Researcher: The target is an N-acetylmuramoyl-L-alanine amidase, family 2, from bacteria.

Target sequence: MDASKVKYIVIHCADTPPELDIGAAEIDRWHKQNGWDGIGYHYVIRRSGVIESGRPLDINAAPGWQTVTGAHVAGMNSQAIGICLVGGRHGKPDFSGQQRESLWLLVETLKRIAPEAEVVGHRDLDKGKTCPGFDVRAWWANRGQHGAG

Starting minibinder: DEERARRALARALARAKRVRDELVREGRLEPSNGEAKVRQKPNPSGDRVLLAVEFEAESGARYALIFQAIAFSDAPELDGSIIRLN

The two are predicted to dock like this:
Amino acid sequence: MDASKVKYIVIHCADTPPELDIGAAEIDRWHKQNGWDGIGYHYVIRRSGVIESGRPLDINAAPGWQTVTGAHVAGMNSQAIGICLVGGRHGKPDFSGQQRESLWLLVETLKRIAPEAEVVGHRDLDKGKTCPGFDVRAWWANRGQHGAG
Amino acid sequence: DEERARRALARALARAKRVRDELVREGRLEPSNGEAKVRQKPNPSGDRVLLAVEFEAESGARYALIFQAIAFSDAPELDGSIIRLN
């Protein structure tokens, strides 16, 4: 995926309870157990705030530049970078302060790389979803007020 | 603690160069001859740093590898994504 073709940075949640601390490896296993080709998100942010790689994001490898399209937003995966926050059971945005700070760091970095990408929540692209349980557009618009969550 | 942070940064830079070299061998990245630039963005709490290790190929293409270093520790680092900057 060419960085200039990335239209969205999409924030998801794992729909997990607050006491369950998992990462990319567990999500990859669960997606494979459900018949998928593995984890659909490019990044996972654990309860601790640790950022882990998920599905590879090779935006401009040369020669024969290619990227691995994510599997996280129906109909838009070829245009979107997916970030998953561990937590969010039943639409509750119970993410830790460390997760919120890590999300801000990651989105700031990705926006520098793909400045035209719109930062949105899964629910902004899929009317039937509550994921990630908060208004990502509003959160990103207010980023100068706290950055730390 | 500053010395520990510097060692963690040095380890992250060394890993980034190894990943770059592996990707070049695999034909997934252009060779680079330039000096790598490291951009750091710490979180407000100061217990983690996101590193963008940037370099330029002879073609003029610029790339970033993204790494995370946590709390001046040996905790797992984020494996870098290859991102073209231009």

Modeller: All structures and effects on binding here are computed from a model's assessment of the interface, not measured.

Researcher: The first step changes binder Pro44 to Ser and Leu51 to Val. Pro44, in a loop, rests against target Glu101; Leu51, on strand 2, has no steady contact. Does the binder bind more or less avidly?

Modeller: Less avidly, the prediction suggests, and it has no reliable placement. Neither mutation can be blamed alone. The starting design remains the template, the best design so far.

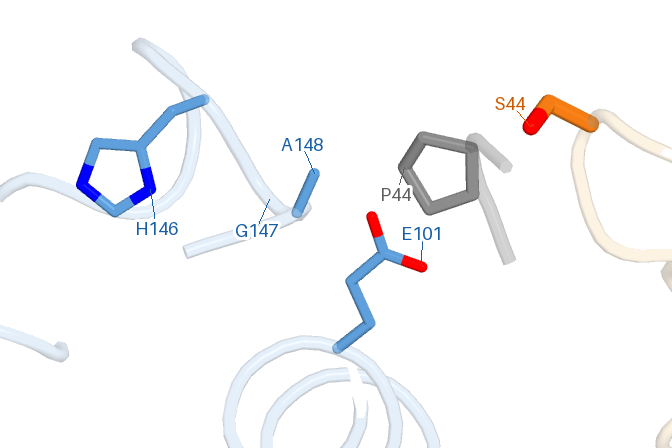
Pro44 to Ser, overlaid on the earlier pose near target Glu101, with the old side chain gray, the new one orange and target residues blue. In every panel, a dashed line is a polar contact in that particular model; the text goes by what most predictions agree on, which may be fewer bonds.

Researcher: Tyr63, on strand 3, lies against target Asn60. What does Tyr63 to Leu do to the interaction?

Modeller: It loosens the predicted interaction and leaves the pose uncertain. Leucine may be a poor substitute for the broad ring against Asn60.

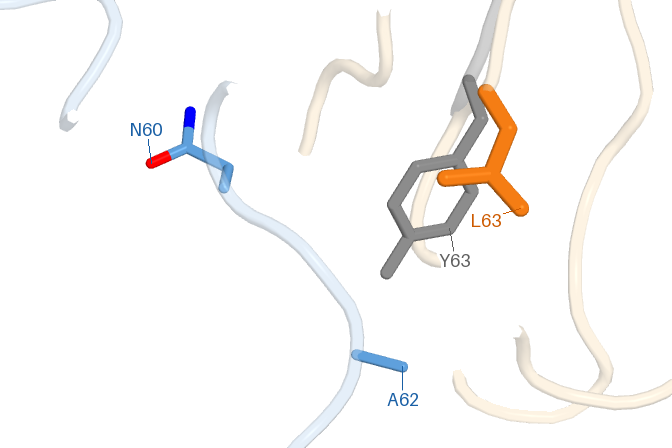
Tyr63 to Leu, with target Asn60 and Ala62.

Researcher: How does Pro44 to Glu, at the loop's contact with target Glu101, affect the favorability of binding?

Modeller: It goes down in the model, and no dependable pose emerges. A carboxylate beside Glu101 plausibly brings repulsion.

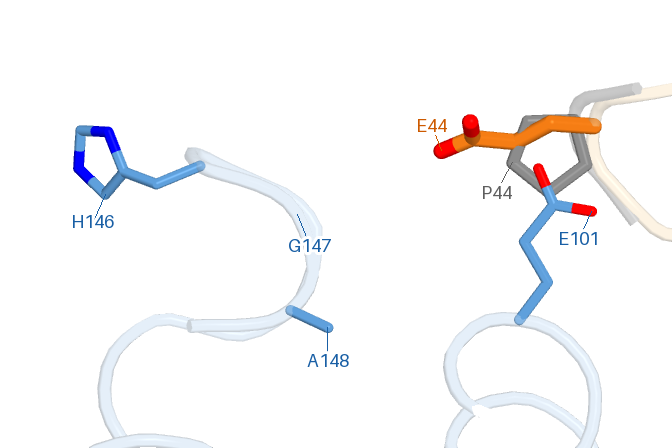
Pro44 to Glu, with target Glu101 and His146.

Researcher: Loop residue Glu30 grazes target Ala62. Gln68, on strand 3, touches target Ile51 and hydrogen-bonds to its backbone. Are Glu30 to Val and Gln68 to Ile likely to reinforce the interaction?

Modeller: No, they are predicted to undermine it. The pose is unresolved, but isoleucine's side chain cannot make that hydrogen bond, which may contribute.

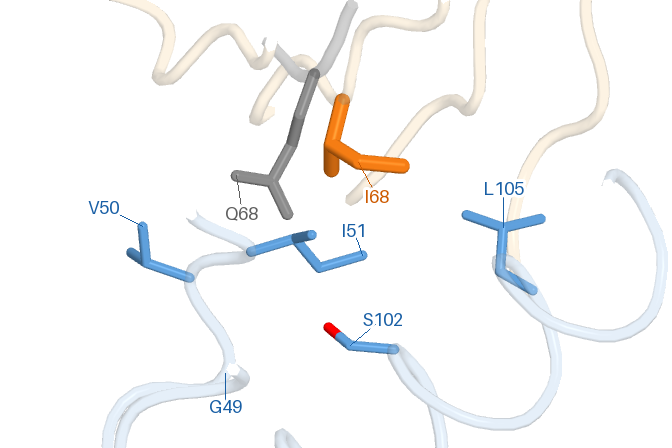
Gln68 to Ile, with target Gly49, Ile51 and Ser102.

Researcher: Loop residue Asp47 sits near the like charge of target Glu101, Gln68 bonds to target Ile51, and Leu78 on strand 4 covers target Ile51, Glu52 and Ser53. With Asp47 to Pro, Gln68 to Asp and Leu78 to Phe, do we lose affinity?

Modeller: Yes, predicted affinity falls, with no trustworthy pose. Losing glutamine's hydrogen-bond donor is one possible cause among several.

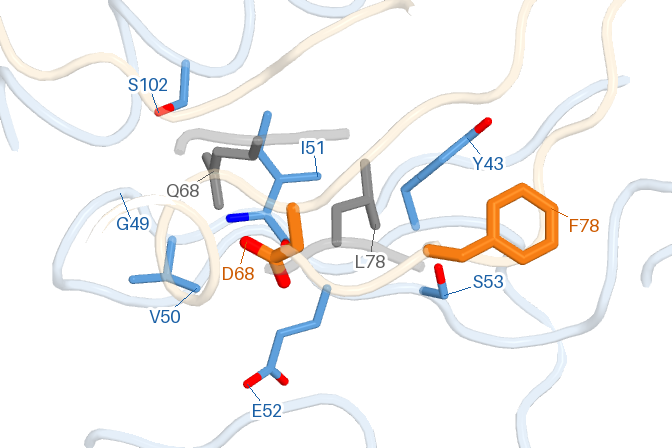
Gln68 to Asp and Leu78 to Phe, overlaid on the earlier pose near target Ile51, Glu52 and Ser53.

Researcher: Loop residue Asn43 bonds to target Glu101 and touches Leu105. On strand 4, Ile83 meets target Ile59 and Ile113, while Arg84 skims target Ala3 and Asn60. Evaluate Asn43 to His, Ile83 to Tyr and Arg84 to Trp: better, worse or equivalent?

Modeller: A worse binder by prediction, and one that cannot be placed with confidence. The rings may fit poorly, but their effects are inseparable.

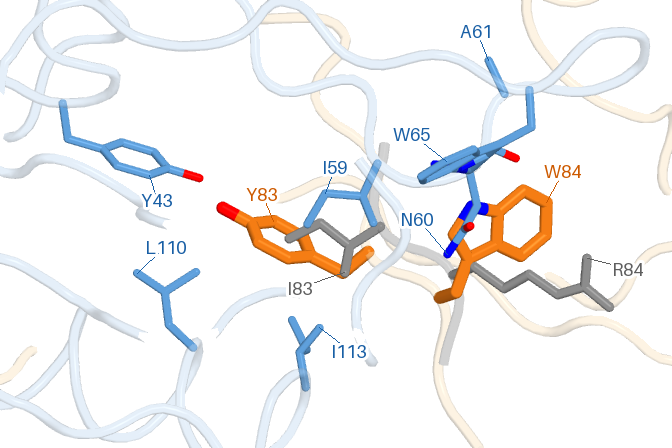
Ile83 to Tyr and Arg84 to Trp, overlaid on the earlier pose near target Ile59, Asn60 and Ile113.

Researcher: Arg39, on strand 1, is close to target Arg112; Ala64, on strand 3, has no stable partner. After Arg39 to His and Ala64 to Phe, is binding more or less avid?

Modeller: More avid, as modelled, so this becomes the template. His39 only brushes Arg112, and Phe64 reaches target Ile113. Reduced repulsion, added hydrophobic contact or both could explain it, although binder Arg28 loses its salt bridge to target Asp58 and binder Ile66 leaves target Thr109.

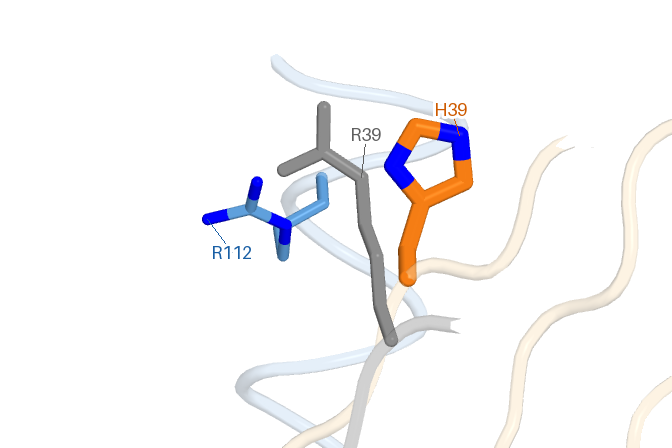
Arg39 to His, with target Arg112.

Researcher: Ala52, on strand 2, just reaches target Thr109. What does Ala52 to Ser do?

Modeller: It tightens the predicted interaction and joins the template. The new hydroxyl hydrogen-bonds to target Arg112, probably supplying the gain with little added bulk.

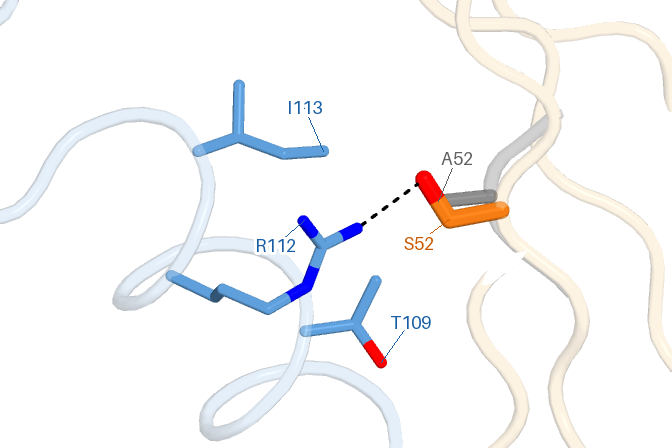
Ala52 to Ser, with target Thr109, Arg112 and Ile113.

Researcher: Lys41, on strand 1, lies across target Trp104, Leu105 and Glu108; Gly80, on strand 4, grazes target Ser53. How do Lys41 to Arg and Gly80 to Pro affect favorability?

Modeller: Computed favorability goes down. Arg41 keeps only the Leu105 contact and approaches target Arg112, while Pro80 has no steady partner. Repulsion could be responsible, as could proline disturbing the strand.

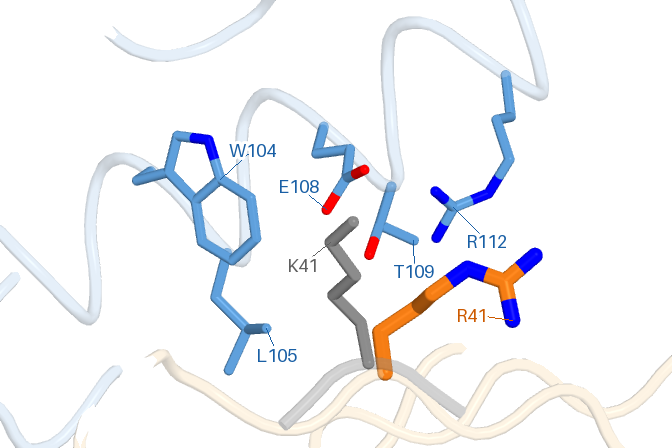
Lys41 to Arg, with target Trp104, Leu105, Glu108 and Arg112.

Researcher: Would Ala61 to Arg and Ala69 to Val, at strand 3 positions without lasting target contacts, reinforce the interaction?

Modeller: No, it is predicted to stay about as it is, probably because neither new side chain engages the target. The template is unchanged.

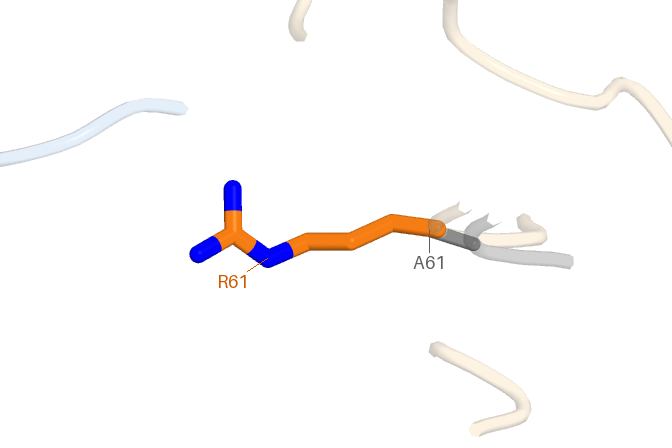
Ala61 to Arg, with no target residue close enough to draw.

Researcher: Lys41 spans target Trp104, Leu105 and Glu108; Asn43 bonds to target Glu101 and touches Leu105; Ile82, on strand 4, meets target Asp58. Do Lys41 to Asn, Asn43 to Phe and Ile82 to Arg cost affinity?

Modeller: Yes, expected affinity falls. Asn41 bonds to target Thr109, Phe43 covers target Glu101, Ser102 and Leu105, and Arg82 finds no stable partner. The binder shifts and loses other contacts with target Glu101, Trp104 and Arg112, which may outweigh the additions.

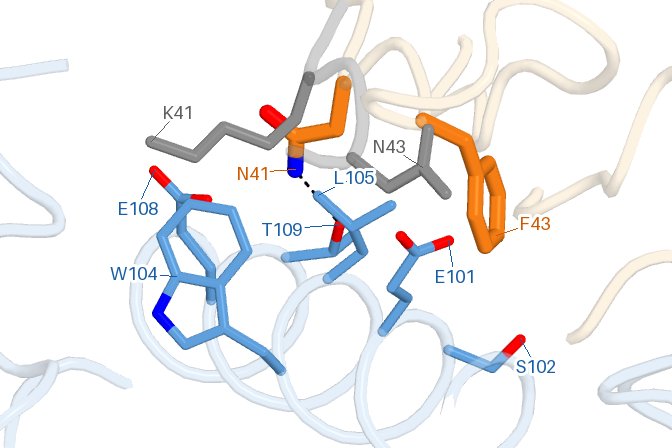
Lys41 to Asn and Asn43 to Phe, with target Glu101, Leu105 and Thr109.

Researcher: Lys41 has those same partners, and Gln68 now bonds to target Ser102 and the backbone of Gly49 and Ile51. Is the binder better, worse or equivalent with Lys41 to Phe and Gln68 to Asn?

Modeller: Far worse in the prediction, with no credible pose. The shorter asparagine may not reach those partners, though Phe41 could also be responsible.

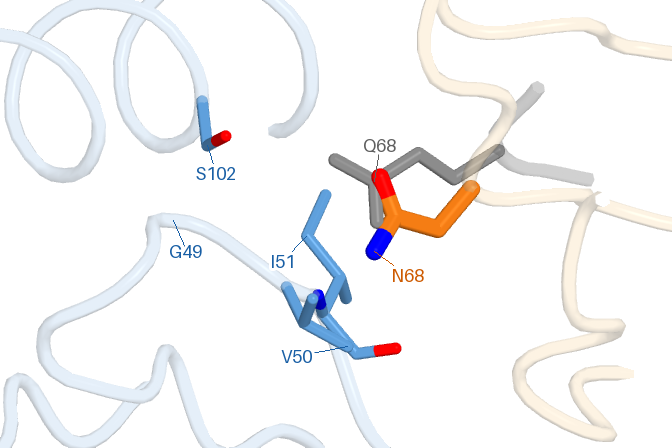
Gln68 to Asn, with target Gly49, Ile51 and Ser102.

Researcher: Ser52 bonds to target Arg112, and Gln68 holds that same network. After Ser52 to Asp and Gln68 to Val, is binding more or less avid?

Modeller: Far less avid, the model suggests. Asp52 forms a salt bridge with Arg112 and touches target Thr109. Val68 still meets target Ile51, but the hydrogen bonds are gone. Their loss seems the likelier cause, though neither mutation is isolated.

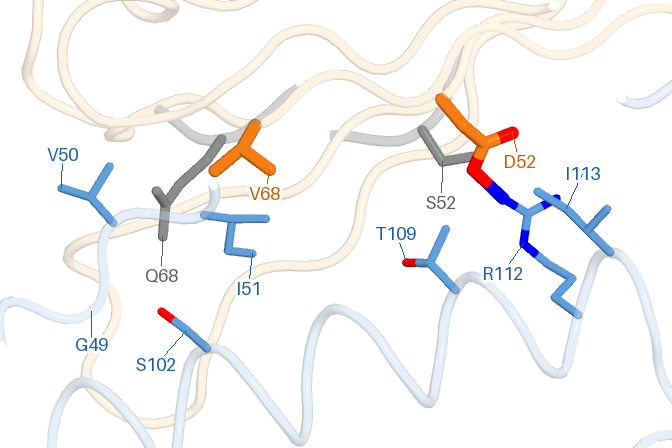
Gln68 to Val and Ser52 to Asp, with target Ile51, Ser102 and Arg112.

Researcher: Loop residue Ser32 has no steady contact, Pro44 rests on target Glu101 and Trp104, and Arg48 on strand 2 bonds to target Ser48's backbone and touches Gly49. What do Ser32 to Pro, Pro44 to Ser and Arg48 to Met do?

Modeller: They tighten the modelled interaction, and all enter the template. Met48 settles against target Ser102 and Leu105, Ser44 only grazes Glu101, and Pro32 remains unengaged. Binder Phe64 gains target Thr109, while binder Asn43 and Ser45 lose their bonds to Glu101. Better nonpolar packing may outweigh those losses, but credit belongs to the set.

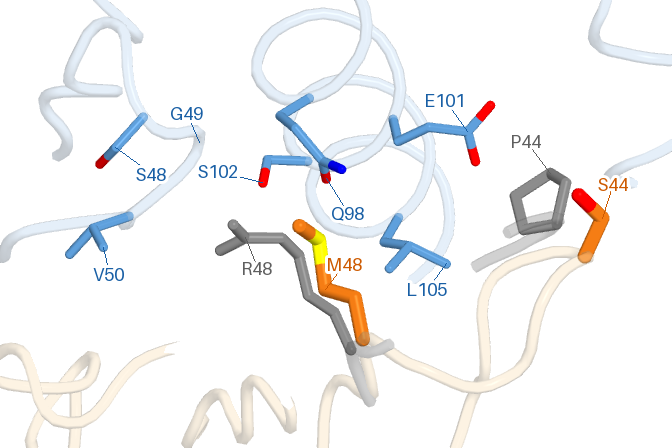
Arg48 to Met and Pro44 to Ser, with target Glu101, Ser102 and Leu105.

Researcher: Leu9, in helix 1, has no regular target contact, and loop residue Pro76 skims target Val50. How does favorability respond to Leu9 to Phe and Pro76 to Leu?

Modeller: It goes up in the prediction, and both are carried forward. Neither new residue holds a target contact, though binder Glu77 now lies against Val50. Any benefit is probably indirect.

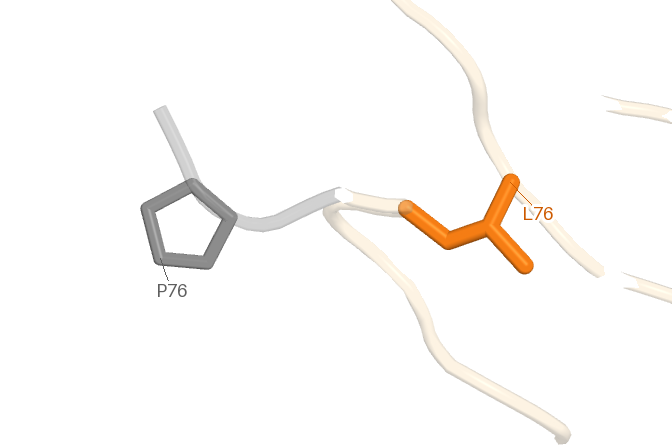
Pro76 to Leu, with the old binder overlaid on the new pose and no target residue near enough to draw.

Researcher: Ile82 now only brushes target Leu57. Is Ile82 to Lys likely to reinforce the interaction?

Modeller: No, it is predicted to undermine it severely. Lys82 gains a salt bridge with target Asp58 and touches Trp65, and other contacts appear too. However, binder Lys41 loses target Trp104 and binder Leu50 loses target Ile51. That packing may matter more, though the contacts hardly explain so large a drop.

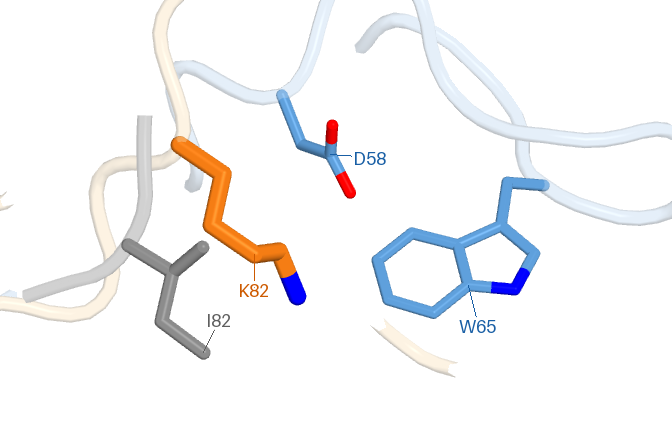
Ile82 to Lys, with target Asp58 and Trp65.

Researcher: Ile83 nestles among target Leu57, Ile59 and Ile113. Loop residue Leu85 also touches Ile113, and its backbone bonds to target Asn60. With Ile83 to Thr and Leu85 to Ala, do we lose affinity?

Modeller: Yes, computed affinity falls. Thr83 retains only Ile113, Ala85 just reaches target Ala3, and the binder shifts, shedding packing elsewhere. The smaller side chains probably underfill this hydrophobic patch.

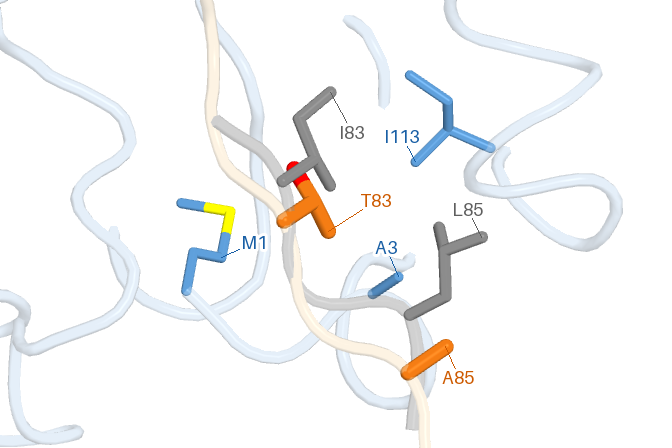
Ile83 to Thr and Leu85 to Ala, with the old binder overlaid on the new pose near target Ala3 and Ile113.

Researcher: Lys41 lies on target Trp104 and Leu105; Pro31 in a loop and Asp79 on strand 4 lack steady partners. Evaluate Pro31 to Ala, Lys41 to Arg and Asp79 to Tyr.

Modeller: A worse binder, as predicted. Tyr79 covers target Tyr43 and Ile51 through Ser53, while Ala31 stays unengaged. Arg41 forms a salt bridge with target Glu108 but again leaves Trp104 and nears Arg112. The pose shifts, costing binder Met48 its packing and Ser52 its hydrogen bond, which may outweigh the gains.

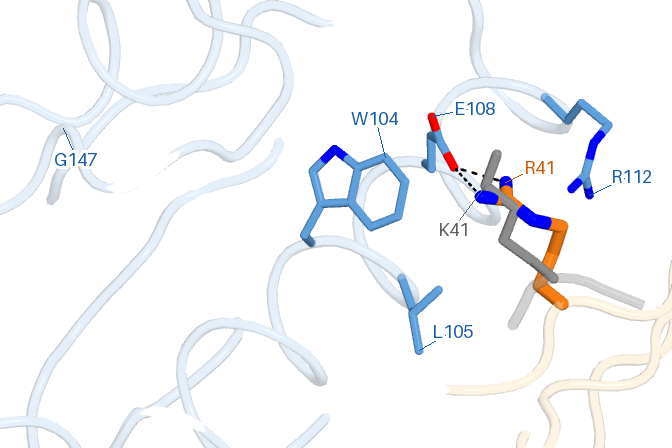
Lys41 to Arg, with target Leu105, Glu108 and Arg112.

Researcher: After Ile82 to Val, at that glancing contact with target Leu57, is binding more or less avid?

Modeller: Apparently neither; predicted binding looks unchanged, and the template stays. Val82 has no steady partner, suggesting that isoleucine's extra carbon contributes little.

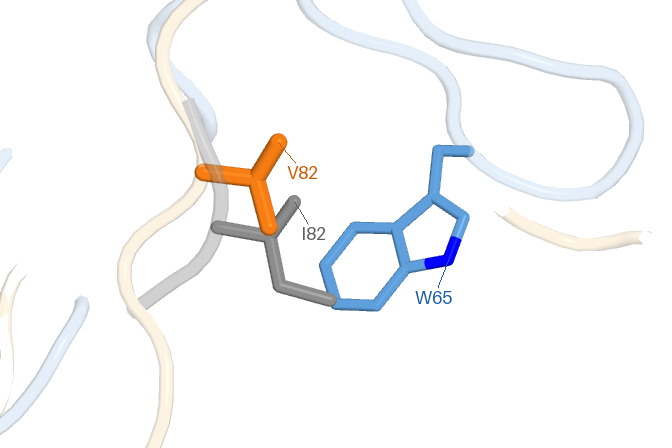
Ile82 to Val, with target Trp65.

Researcher: Which design is best overall?

Modeller: The one carrying Leu9 to Phe, Ser32 to Pro, Arg39 to His, Pro44 to Ser, Arg48 to Met, Ala52 to Ser, Ala64 to Phe and Pro76 to Leu. It is predicted to bind far better than the start, with a confidently modelled interface.

Final sequence: DEERARRAFARALARAKRVRDELVREGRLEPPNGEAKVHQKPNSSGDMVLLSVEFEAESGARYFLIFQAIAFSDALELDGSIIRLN

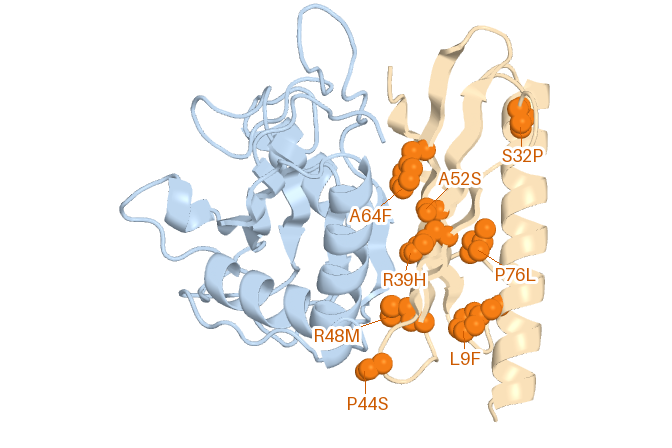
The final complex, with the target pale blue, the binder pale orange and side chains that differ from the start as orange spheres.

Researcher: What does this target want from a binder?

Modeller: The predictions favor strands that lay nonpolar side chains against the target's helix. Binder Met48 and Leu50 meet target Leu105, binder Phe64 and Ile66 meet target Thr109, and binder Phe64, Ile83 and Leu85 gather around target Ile113. Alongside, binder Leu78 covers the target strand at Ile51.

They also favor well-placed polar groups: serine at binder position 52 for target Arg112, and glutamine at 68 for target Gly49, Ile51 and Ser102. Lysine at 41 suits target Trp104 and Leu105. Every replacement of Gln68 or Lys41 fares worse, though always alongside other mutations.

On the binder, the predictions argue against arginine near target Arg112, glutamate at 44, leucine at 63, lysine at 82, and shrinking 83 and 85 together. A new salt bridge is no assurance of better predicted binding when existing packing or hydrogen bonds are lost with it.